Q: The target is the tail terminator from Caudoviricetes, with this sequence: MSRAALFNALIADATLNGYGINSNTVFHNWSKEERPTNGTAFAILRWEDEAKPLWGSEPERGPRNLTAWVHYPIELSNDFNKVTRVLDRMDDVLRGLRDVAGNDGYKLSFVQLGGRSPDLVDDGFNTITRHASYQIYSVPSI

The starting minibinder has this sequence: DLQRLQSRLPYLAALPRLSEGEIDDMKRIGEEMVRYGERARDPIVRERGENLVDFADMKMEEKRRQ

Folding the sequences together gives this model.
């Protein structure tokens, strides 16, 4: 699975960068880096297969599920349009991906859009938030 | 049925190289998804079908250019 191709596409997008989504504000769910809960918008990528066995012999097949959470500190705004515009752009970026090399032995073939959560509040981060689901298809590289 | 069609997609999508027949099969799955999404009034399934058709068309164009 080419997580790198997807991550790199998000952090490279100029429109997302203008919304504050960049290499410093996109995190994998398992990352130990401190989230900027009082400074800027940020995104958390939650991959369903985070604990894939390293010693398995079969290549990974079928789509992998990604849940992307977009957070916006409540002290900056309680306008959920700030969250939704980021998700709208993420949908466009990800659905446009075709045969993107991950340089990790895999190529991201395409992404299927999923549904979105309601508008939510995260008491732990003190943010307004919403998440979107995606199915990520990839193949081994040549 | 859509469930059966969707179960074939992971197999096709896992192939590192696709024949013209396999690309056609992938496009057919996308077209069935669009029809189902329209009948069921499910814009997510329709969008997925449209996206898959677009991907299959791109793969066919690439293959014929080679």
């Amino acid at each position: 699975m080419s997580r790198a191709a997807l991550f790199n596409a998000l952090i490279a997008d100029a429109t997302l960068n203008g919304y504050g989504i960049n290499s410093n504000t996109v995190f994998h769910n398992w990352s130990k880096e401190e989230r900027p809960t009082n400074g800027t918008a940020f995104a958390i990528l939650r991959w369903e297969d985070e604990a894939k066995p390293l010693w398995g012999s079969e290549p990974e097949r079928g789509p992998r599920n990604l849940t992307a959470w977009v957070h916006y500190p409540i002290e900056l705004s309680n306008d959920f349009n700030k969250v939704t515009r980021v998700l709208d752009r993420m949908d466009d970026v990800l659905r446009g991906l075709r045969d993107v090399a991950g340089n990790d032995g895999y190529k991201l073939s395409f992404v299927q859009l999923g549904g979105r959560s309601p508008d939510l509040v995260d008491d732990g981060f003190n943010t307004i938030t919403r998440h979107a689901s995606y199915q990520i298809y990839s193949v081994p590289s040549i | 049925d859509l469930q059966r069609l969707q179960s074939r997609l992971p197999y096709l999508a896992a192939l590192p190289r696709l024949s013209e027949g396999e690309i056609d099969d992938m496009k057919r799955i996308g077209e069935e998804m669009v029809r189902y999404g329209e009948r069921a009034r499910d814009p997510i399934v329709r969008e997925r079908g449209e996206n898959l058709v677009d991907f299959a068309d791109m793969k066919m164009e690439e293959k014929r250019r080679q």

Every structure and outcome here is computed by a predictive model, not measured.

What happens with lysine in place of the binder's Met58, which rests against target Arg98 from helix 3?

A: The mutant is a far poorer predicted binder, and the starting design remains the current lead. No reliable bound structure emerges, but a positive lysine beside a positive arginine probably trades packing for repulsion.

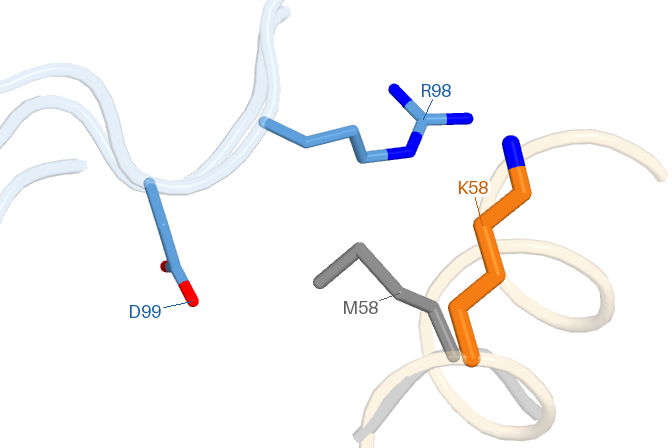
Lysine in place of Met58, overlaid on the earlier pose near target Arg98 and Asp99, with the old side chain gray, the new one orange and target residues blue. Each close-up shows one of several predicted models, with close polar atoms joined by dashes; the text follows the consensus of the predictions, so the two can differ.

Q: Phe55, also in helix 3, lies against target Arg98, Ser109 and Phe110. What about leucine in its place?

A: The modelled interaction gets much weaker, so phenylalanine stays. The mutant cannot be placed with confidence; leucine is likely too small to replace a flat ring spanning three residues.

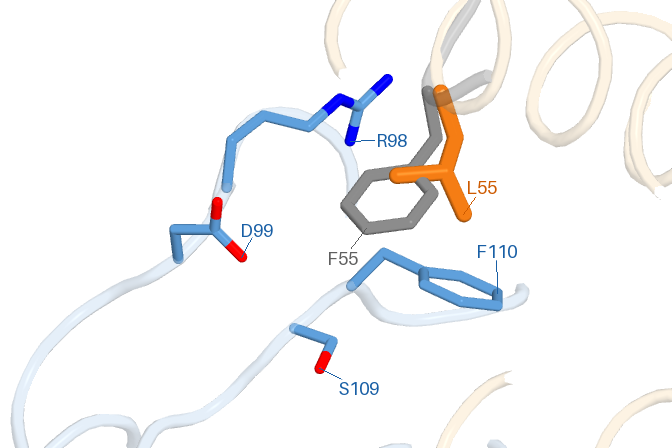
Leucine in place of Phe55, overlaid on the earlier pose near target Arg98, Asp99, Ser109 and Phe110.

Q: And tyrosine in place of Phe55, against those same three residues?

A: This is a better predicted binder and becomes the current lead. The ring keeps its contacts and now also touches and hydrogen-bonds to target Asp99. The added hydroxyl, a good partner for a carboxylate, probably explains the gain.

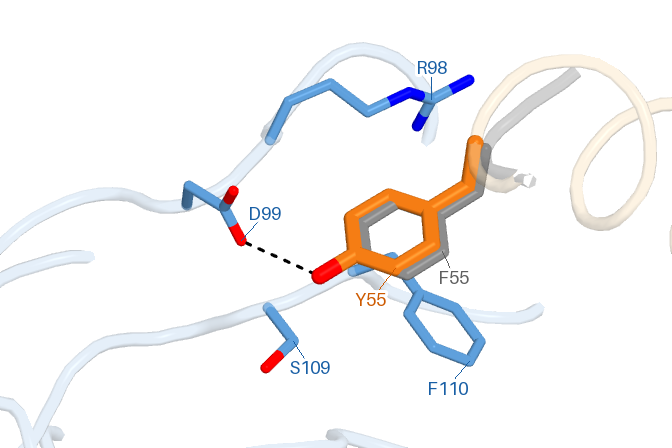
Tyrosine in place of Phe55, with target Arg98, Asp99, Ser109 and Phe110.

Q: Consider tyrosine in place of Pro10, threonine in place of Arg48 and tryptophan in place of Asn51. Pro10 grazes target Gly62, Arg48 hydrogen-bonds to target Gln112 and the Leu113 backbone, and Asn51 to target Arg98 and the Val111 backbone.

A: Together they are predicted to diminish binding greatly, and none is kept. There is no dependable bound arrangement. Bulky tryptophan may disrupt the asparagine's polar site, but any of the three could be responsible.

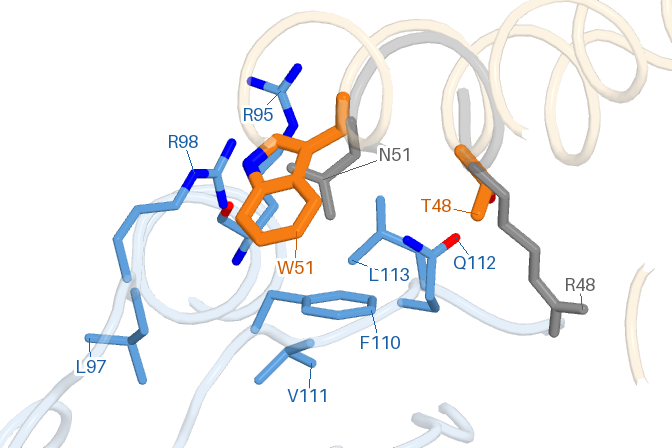
Threonine in place of Arg48 and tryptophan in place of Asn51, overlaid on the earlier pose near target Arg98, Val111, Gln112 and Leu113.

Q: What about methionine in place of both Glu47 and Glu62, with proline in place of Tyr55? Glu47 forms a salt bridge with target Arg95 and touches Leu113, while Glu62 sits near the like-charged target Asp99, Tyr55's hydrogen-bond partner.

A: A much weaker binder is expected, so the current lead holds. Its placement is uncertain. Proline removes the ring and probably distorts helix 3, though losing the salt bridge could also matter.

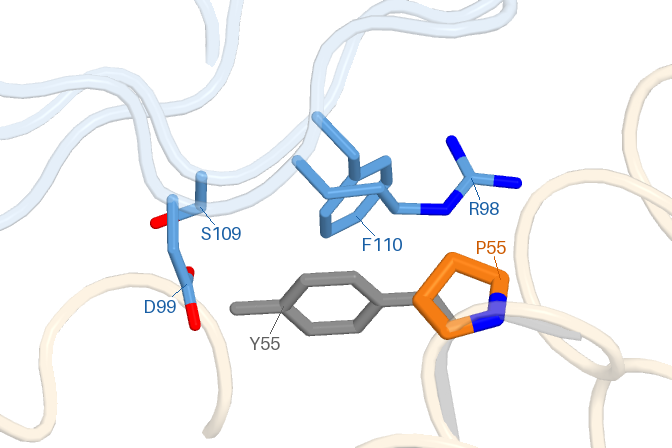
Proline in place of Tyr55, overlaid on the earlier pose near target Arg98, Asp99, Ser109 and Phe110.

Q: How does methionine fare in place of Asn51, which hydrogen-bonds to target Arg98 and the Val111 backbone?

A: It makes a poorer predicted binder and is dropped. Methionine leans on target Phe110 and Gln112 but makes neither hydrogen bond, suggesting that nonpolar contact cannot replace the amide here.

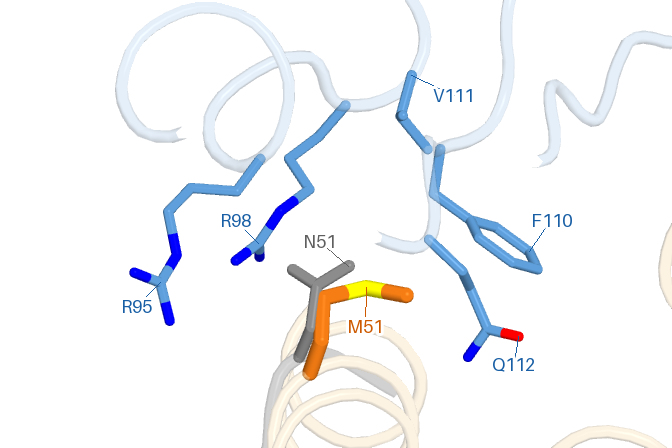
Methionine in place of Asn51, with target Arg98, Phe110, Val111 and Gln112.

Q: In helix 1, Ala14 touches target Arg61. What does histidine do in its place?

A: Predicted binding is about the same, and alanine stays. Histidine touches the same arginine, so its extra size apparently adds little.

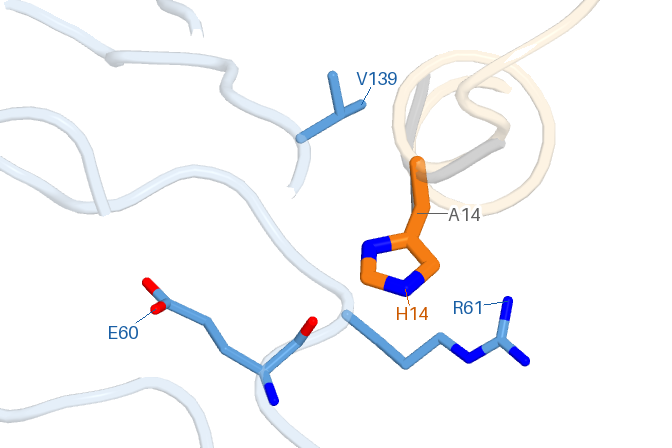
Histidine in place of Ala14, with target Glu60, Arg61 and Val139.

Q: What about asparagine in place of Arg48, the helix 3 residue hydrogen-bonded to target Gln112 and the Leu113 backbone?

A: The modelled interaction gets stronger, making this the current lead. Asn48 touches both residues and keeps the bond to Leu113, though not to Gln112. Elsewhere, binder Ile44 gains contact with target Leu113 as binder Glu47 loses it, Asn51 bonds to the target's Arg95 backbone, and Asp54 forms a salt bridge with target Arg98. A shorter side chain may let the helix settle better against the target's strand.

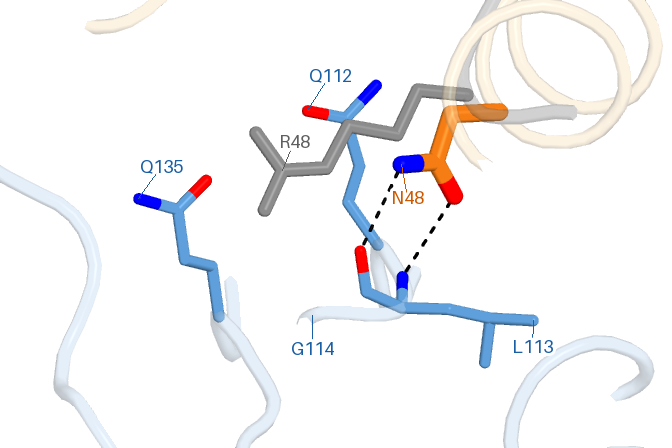
Asparagine in place of Arg48, with target Gln112, Leu113, Gly114 and Gln135.

Q: Val34 in helix 2 has no consistent target contact. What comes of isoleucine in its place?

A: The modelled interaction is essentially unchanged, so valine remains. Isoleucine finds no lasting contact either, which probably explains why.

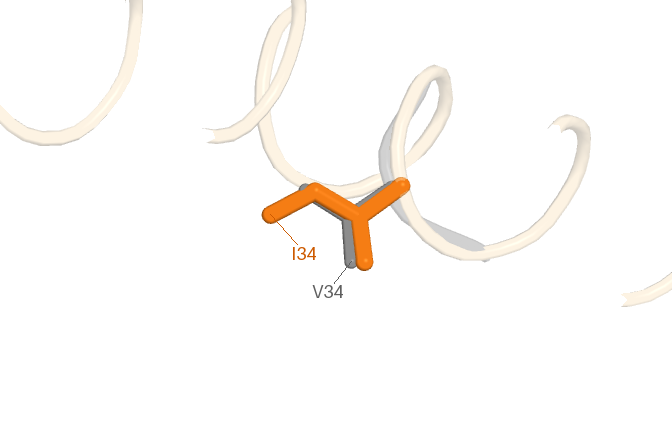
Isoleucine in place of Val34, with no target residue near enough to draw.

Q: And serine in place of Ile44, which meets target Leu113 from helix 3?

A: That is expected to be a weaker binder and is set aside. Serine only brushes target Leu113 and Gly114, so the likely cost is lost hydrophobic packing.

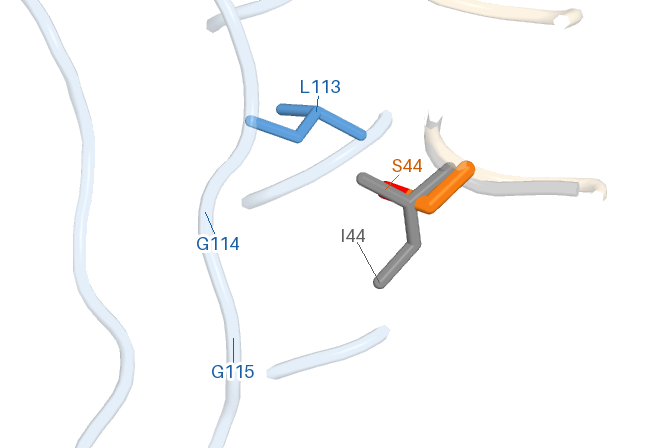
Serine in place of Ile44, with target Leu113, Gly114 and Gly115.

Q: Take glutamate in place of Tyr11, phenylalanine in place of Ile44 and tryptophan in place of Asn51. Tyr11 has no stable contact, Ile44 touches target Leu113, and Asn51 bonds to target Arg98 and the Arg95 and Val111 backbones.

A: This mutant is a far poorer predicted binder, leaving the current lead intact. No trustworthy complex is predicted. Tryptophan at 51 is again a suspect, but its effect is not isolated.

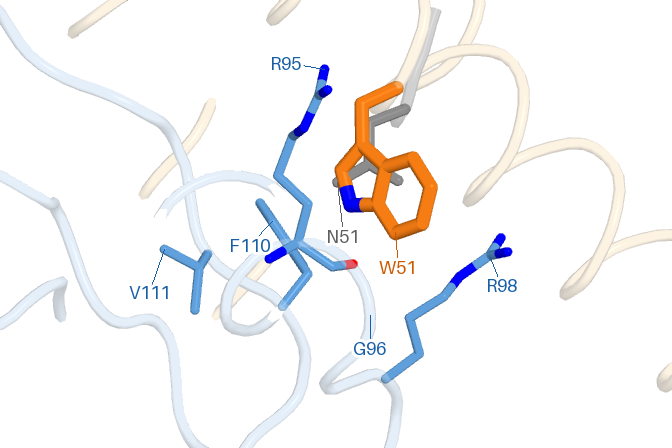
Tryptophan in place of Asn51, with target Arg95, Arg98, Phe110 and Val111.

Q: What about valine in place of Pro10, with glutamate in place of both Tyr11 and Asp54? Pro10 touches target Pro63, Tyr11 has no regular partner, and Asp54 pairs with target Arg98.

A: The combination is predicted to boost binding, and all three mutations enter the current lead. Val10 meets target Gly62, Glu11 still lacks a partner, and Glu54 keeps the salt bridge. The binder's loop residues Pro16 and Arg17 now reach target Ile142. Removing proline might relax helix 1 and shift the loop, but no single mutation can be credited.

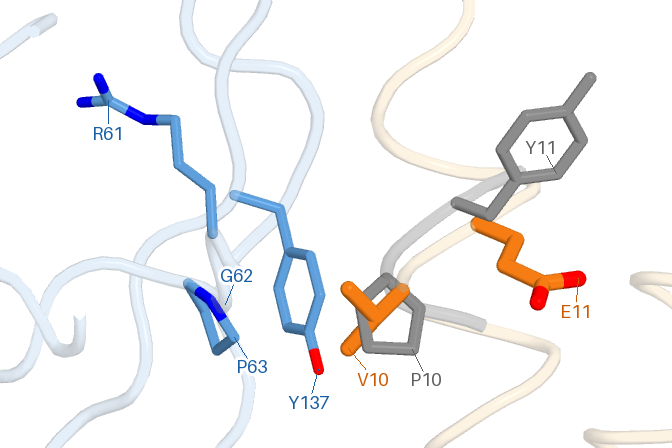
Valine in place of Pro10 and glutamate in place of Tyr11, with target Arg61, Gly62, Pro63 and Tyr137.

Q: Tyr55 covers target Arg98, Ser109 and Phe110 and bonds to Asp99. How does histidine do in its place?

A: The modelled interaction gets far weaker, and tyrosine is retained. Histidine touches the first three but loses Asp99. Its smaller, more polar ring probably cannot match tyrosine's reach or packing.

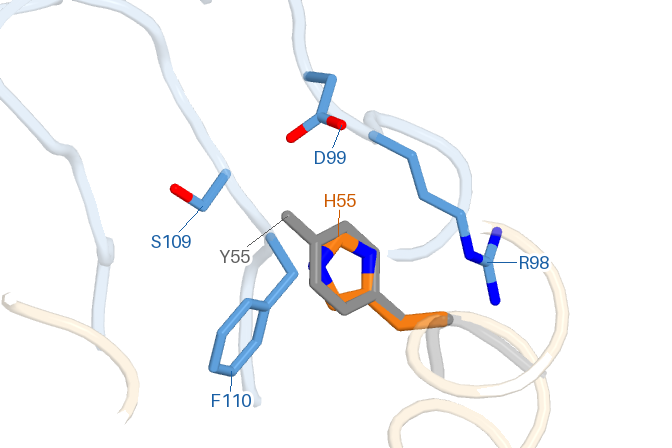
Histidine in place of Tyr55, with target Arg98, Asp99, Ser109 and Phe110.

Q: What of lysine in place of Glu54, the salt-bridge partner of target Arg98?

A: Expected binding hardly moves, and glutamate stays. Lysine only skims Arg98, while binder Asn51 gains packing against target Arg95. The salt bridge appears dispensable.

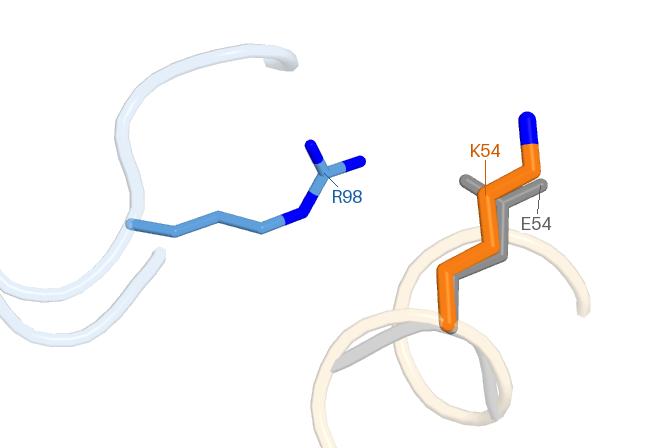
Lysine in place of Glu54, with target Arg98.

Q: Consider phenylalanine in place of Pro16, tryptophan in place of Glu47 and tyrosine in place of Asn51. Pro16 touches target Ile142, Glu47 pairs with target Arg95, and Asn51 bonds to target Arg95, Arg98 and Val111.

A: They are predicted to diminish binding sharply and are not carried forward. Phe16 contacts target Val139, Pro140 and Ile142, and Trp47 lies on target Arg95 and Leu113 without a salt bridge. Tyr51 bonds to the target's Arg95 and Leu97 backbones, but no longer to Arg98 or Val111. Binder Arg17 and Ile44 lose their respective contacts with target Ile142 and Gly114. The added rings together seem a poor trade for well-placed polar groups.

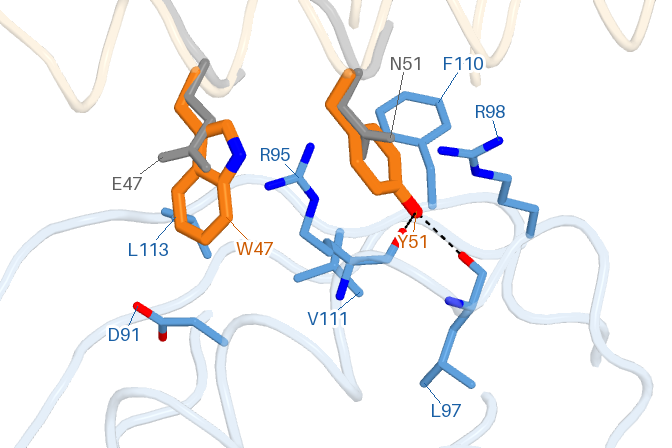
Tyrosine in place of Asn51 and tryptophan in place of Glu47, with target Arg95, Leu97, Arg98, Val111 and Leu113.

Q: Leu15 in the binder's loop grazes target Val139. What about isoleucine in its place?

A: It is a comparable predicted binder, so leucine remains. Isoleucine's contact is just as faint, probably too faint for branching to matter.

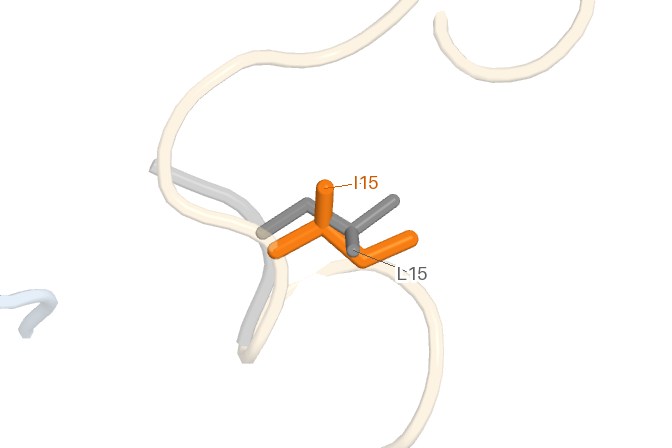
Isoleucine in place of Leu15, with no target residue near enough to draw.

Q: And leucine in place of Tyr55, which spans target Arg98, Asp99, Ser109 and Phe110?

A: This is expected to be a much weaker binder, and the current lead stands. Leucine reaches only Arg98 and Phe110, and binder Asn51 loses its bond to target Val111. Tyrosine may therefore also help hold its neighbors in position.

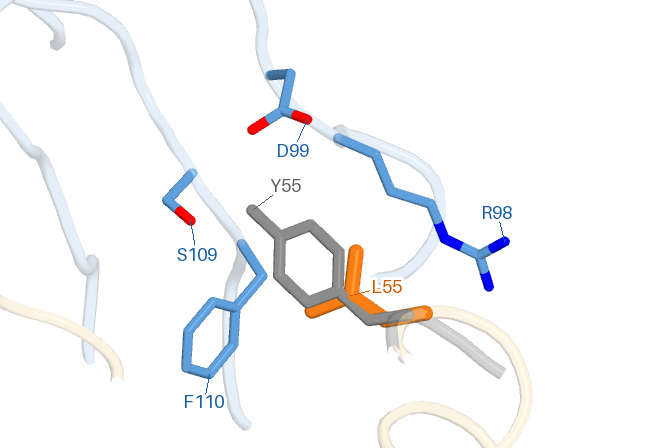
Leucine in place of Tyr55, with target Arg98, Asp99, Ser109 and Phe110.

Q: What happens with tyrosine in place of Gln6, isoleucine in place of Arg17 and serine in place of Ile44? Gln6 brushes target Gln135 and Tyr137, Arg17 touches target Ile142, and Ile44 rests on target Leu113 and Gly114.

A: The modelled interaction stays about level, and none is adopted. Tyr6 lightly touches target Gln112, Gln135 and Tyr137, Ile17 keeps the loop contact, and Ser44 grazes target Gly114. Binder Asn48 gains a backbone hydrogen bond to target Gln112. That might offset the cost serine carries alone, though the contacts do not settle it.

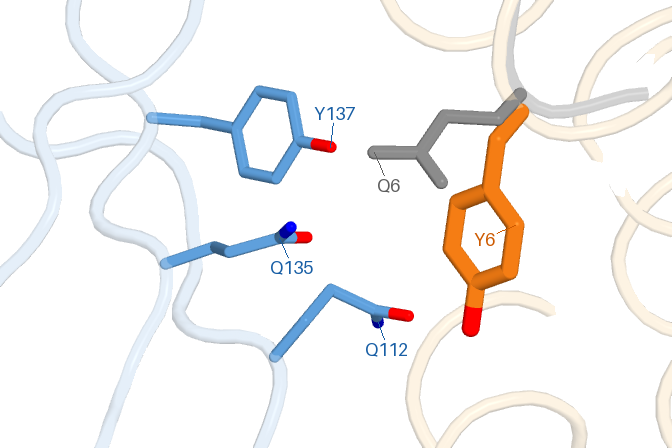
Tyrosine in place of Gln6, with target Gln112, Gln135 and Tyr137.

Q: How about arginine in place of Glu54, which pairs with target Arg98?

A: Little change in binding is predicted, so glutamate stays. Two positive charges now sit close together, perhaps tolerated because long side chains can turn toward water.

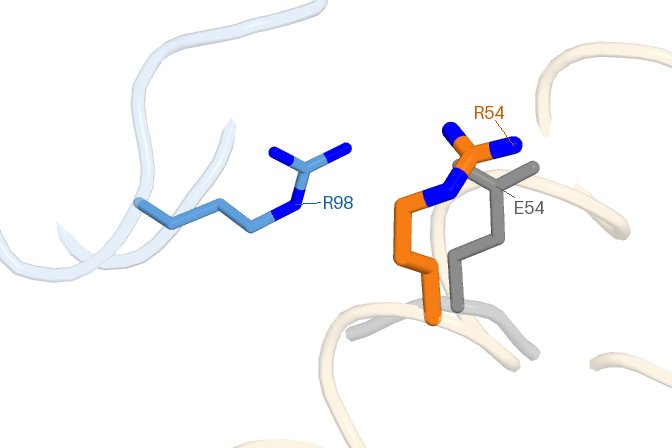
Arginine in place of Glu54, with target Arg98.

Q: Which design comes out best overall?

A: The current lead, with this sequence: DLQRLQSRLVELAALPRLSEGEIDDMKRIGEEMVRYGERARDPIVRENGENLVEYADMKMEEKRRQ

It carries valine in place of Pro10, glutamate in place of Tyr11 and Asp54, asparagine in place of Arg48, and tyrosine in place of Phe55. It is a far better predicted binder than the start, with a confidently modelled interface.

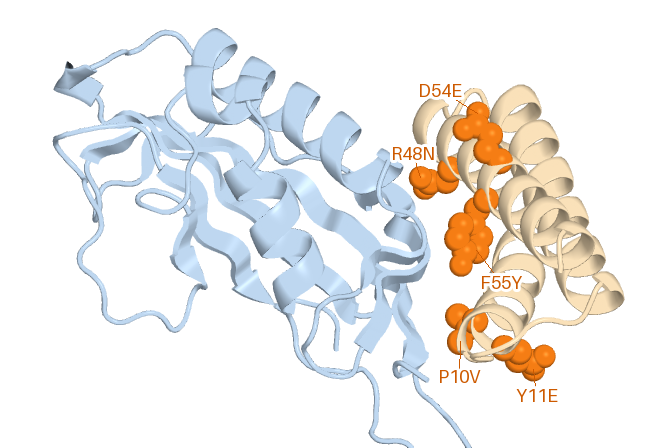
The whole final complex, with the target pale blue, the binder pale orange and side chains that differ from the start as orange spheres.

Q: What does this target want from a binder?

A: The predictions favor an interface carried by helix 3. Position 55 does best with tyrosine, whose ring covers target Arg98, Ser109 and Phe110 while its hydroxyl reaches Asp99. Positions 48 and 51 suit asparagine, a short amide able to hydrogen-bond to the target's backbone. Hydrophobic Ile44 and Met58 appear to support these, although serine at 44 is tolerated in one combination.

Around them, binder Glu47 and Lys59 form salt bridges with target Arg95 and Asp99, and binder Leu9, Ala13 and Leu52 cover the target's aromatic patch of Phe110 and Tyr137. Their individual contributions are not isolated, and Val10 and Glu11 are favored only as part of a group.

The predictions argue against leucine or histidine at 55, methionine at 51 and lysine at 58, and against the combinations placing proline at 55 or a large aromatic at 51. Position 54 accepts either charge despite facing target Arg98, so a visible salt bridge need not be an important one.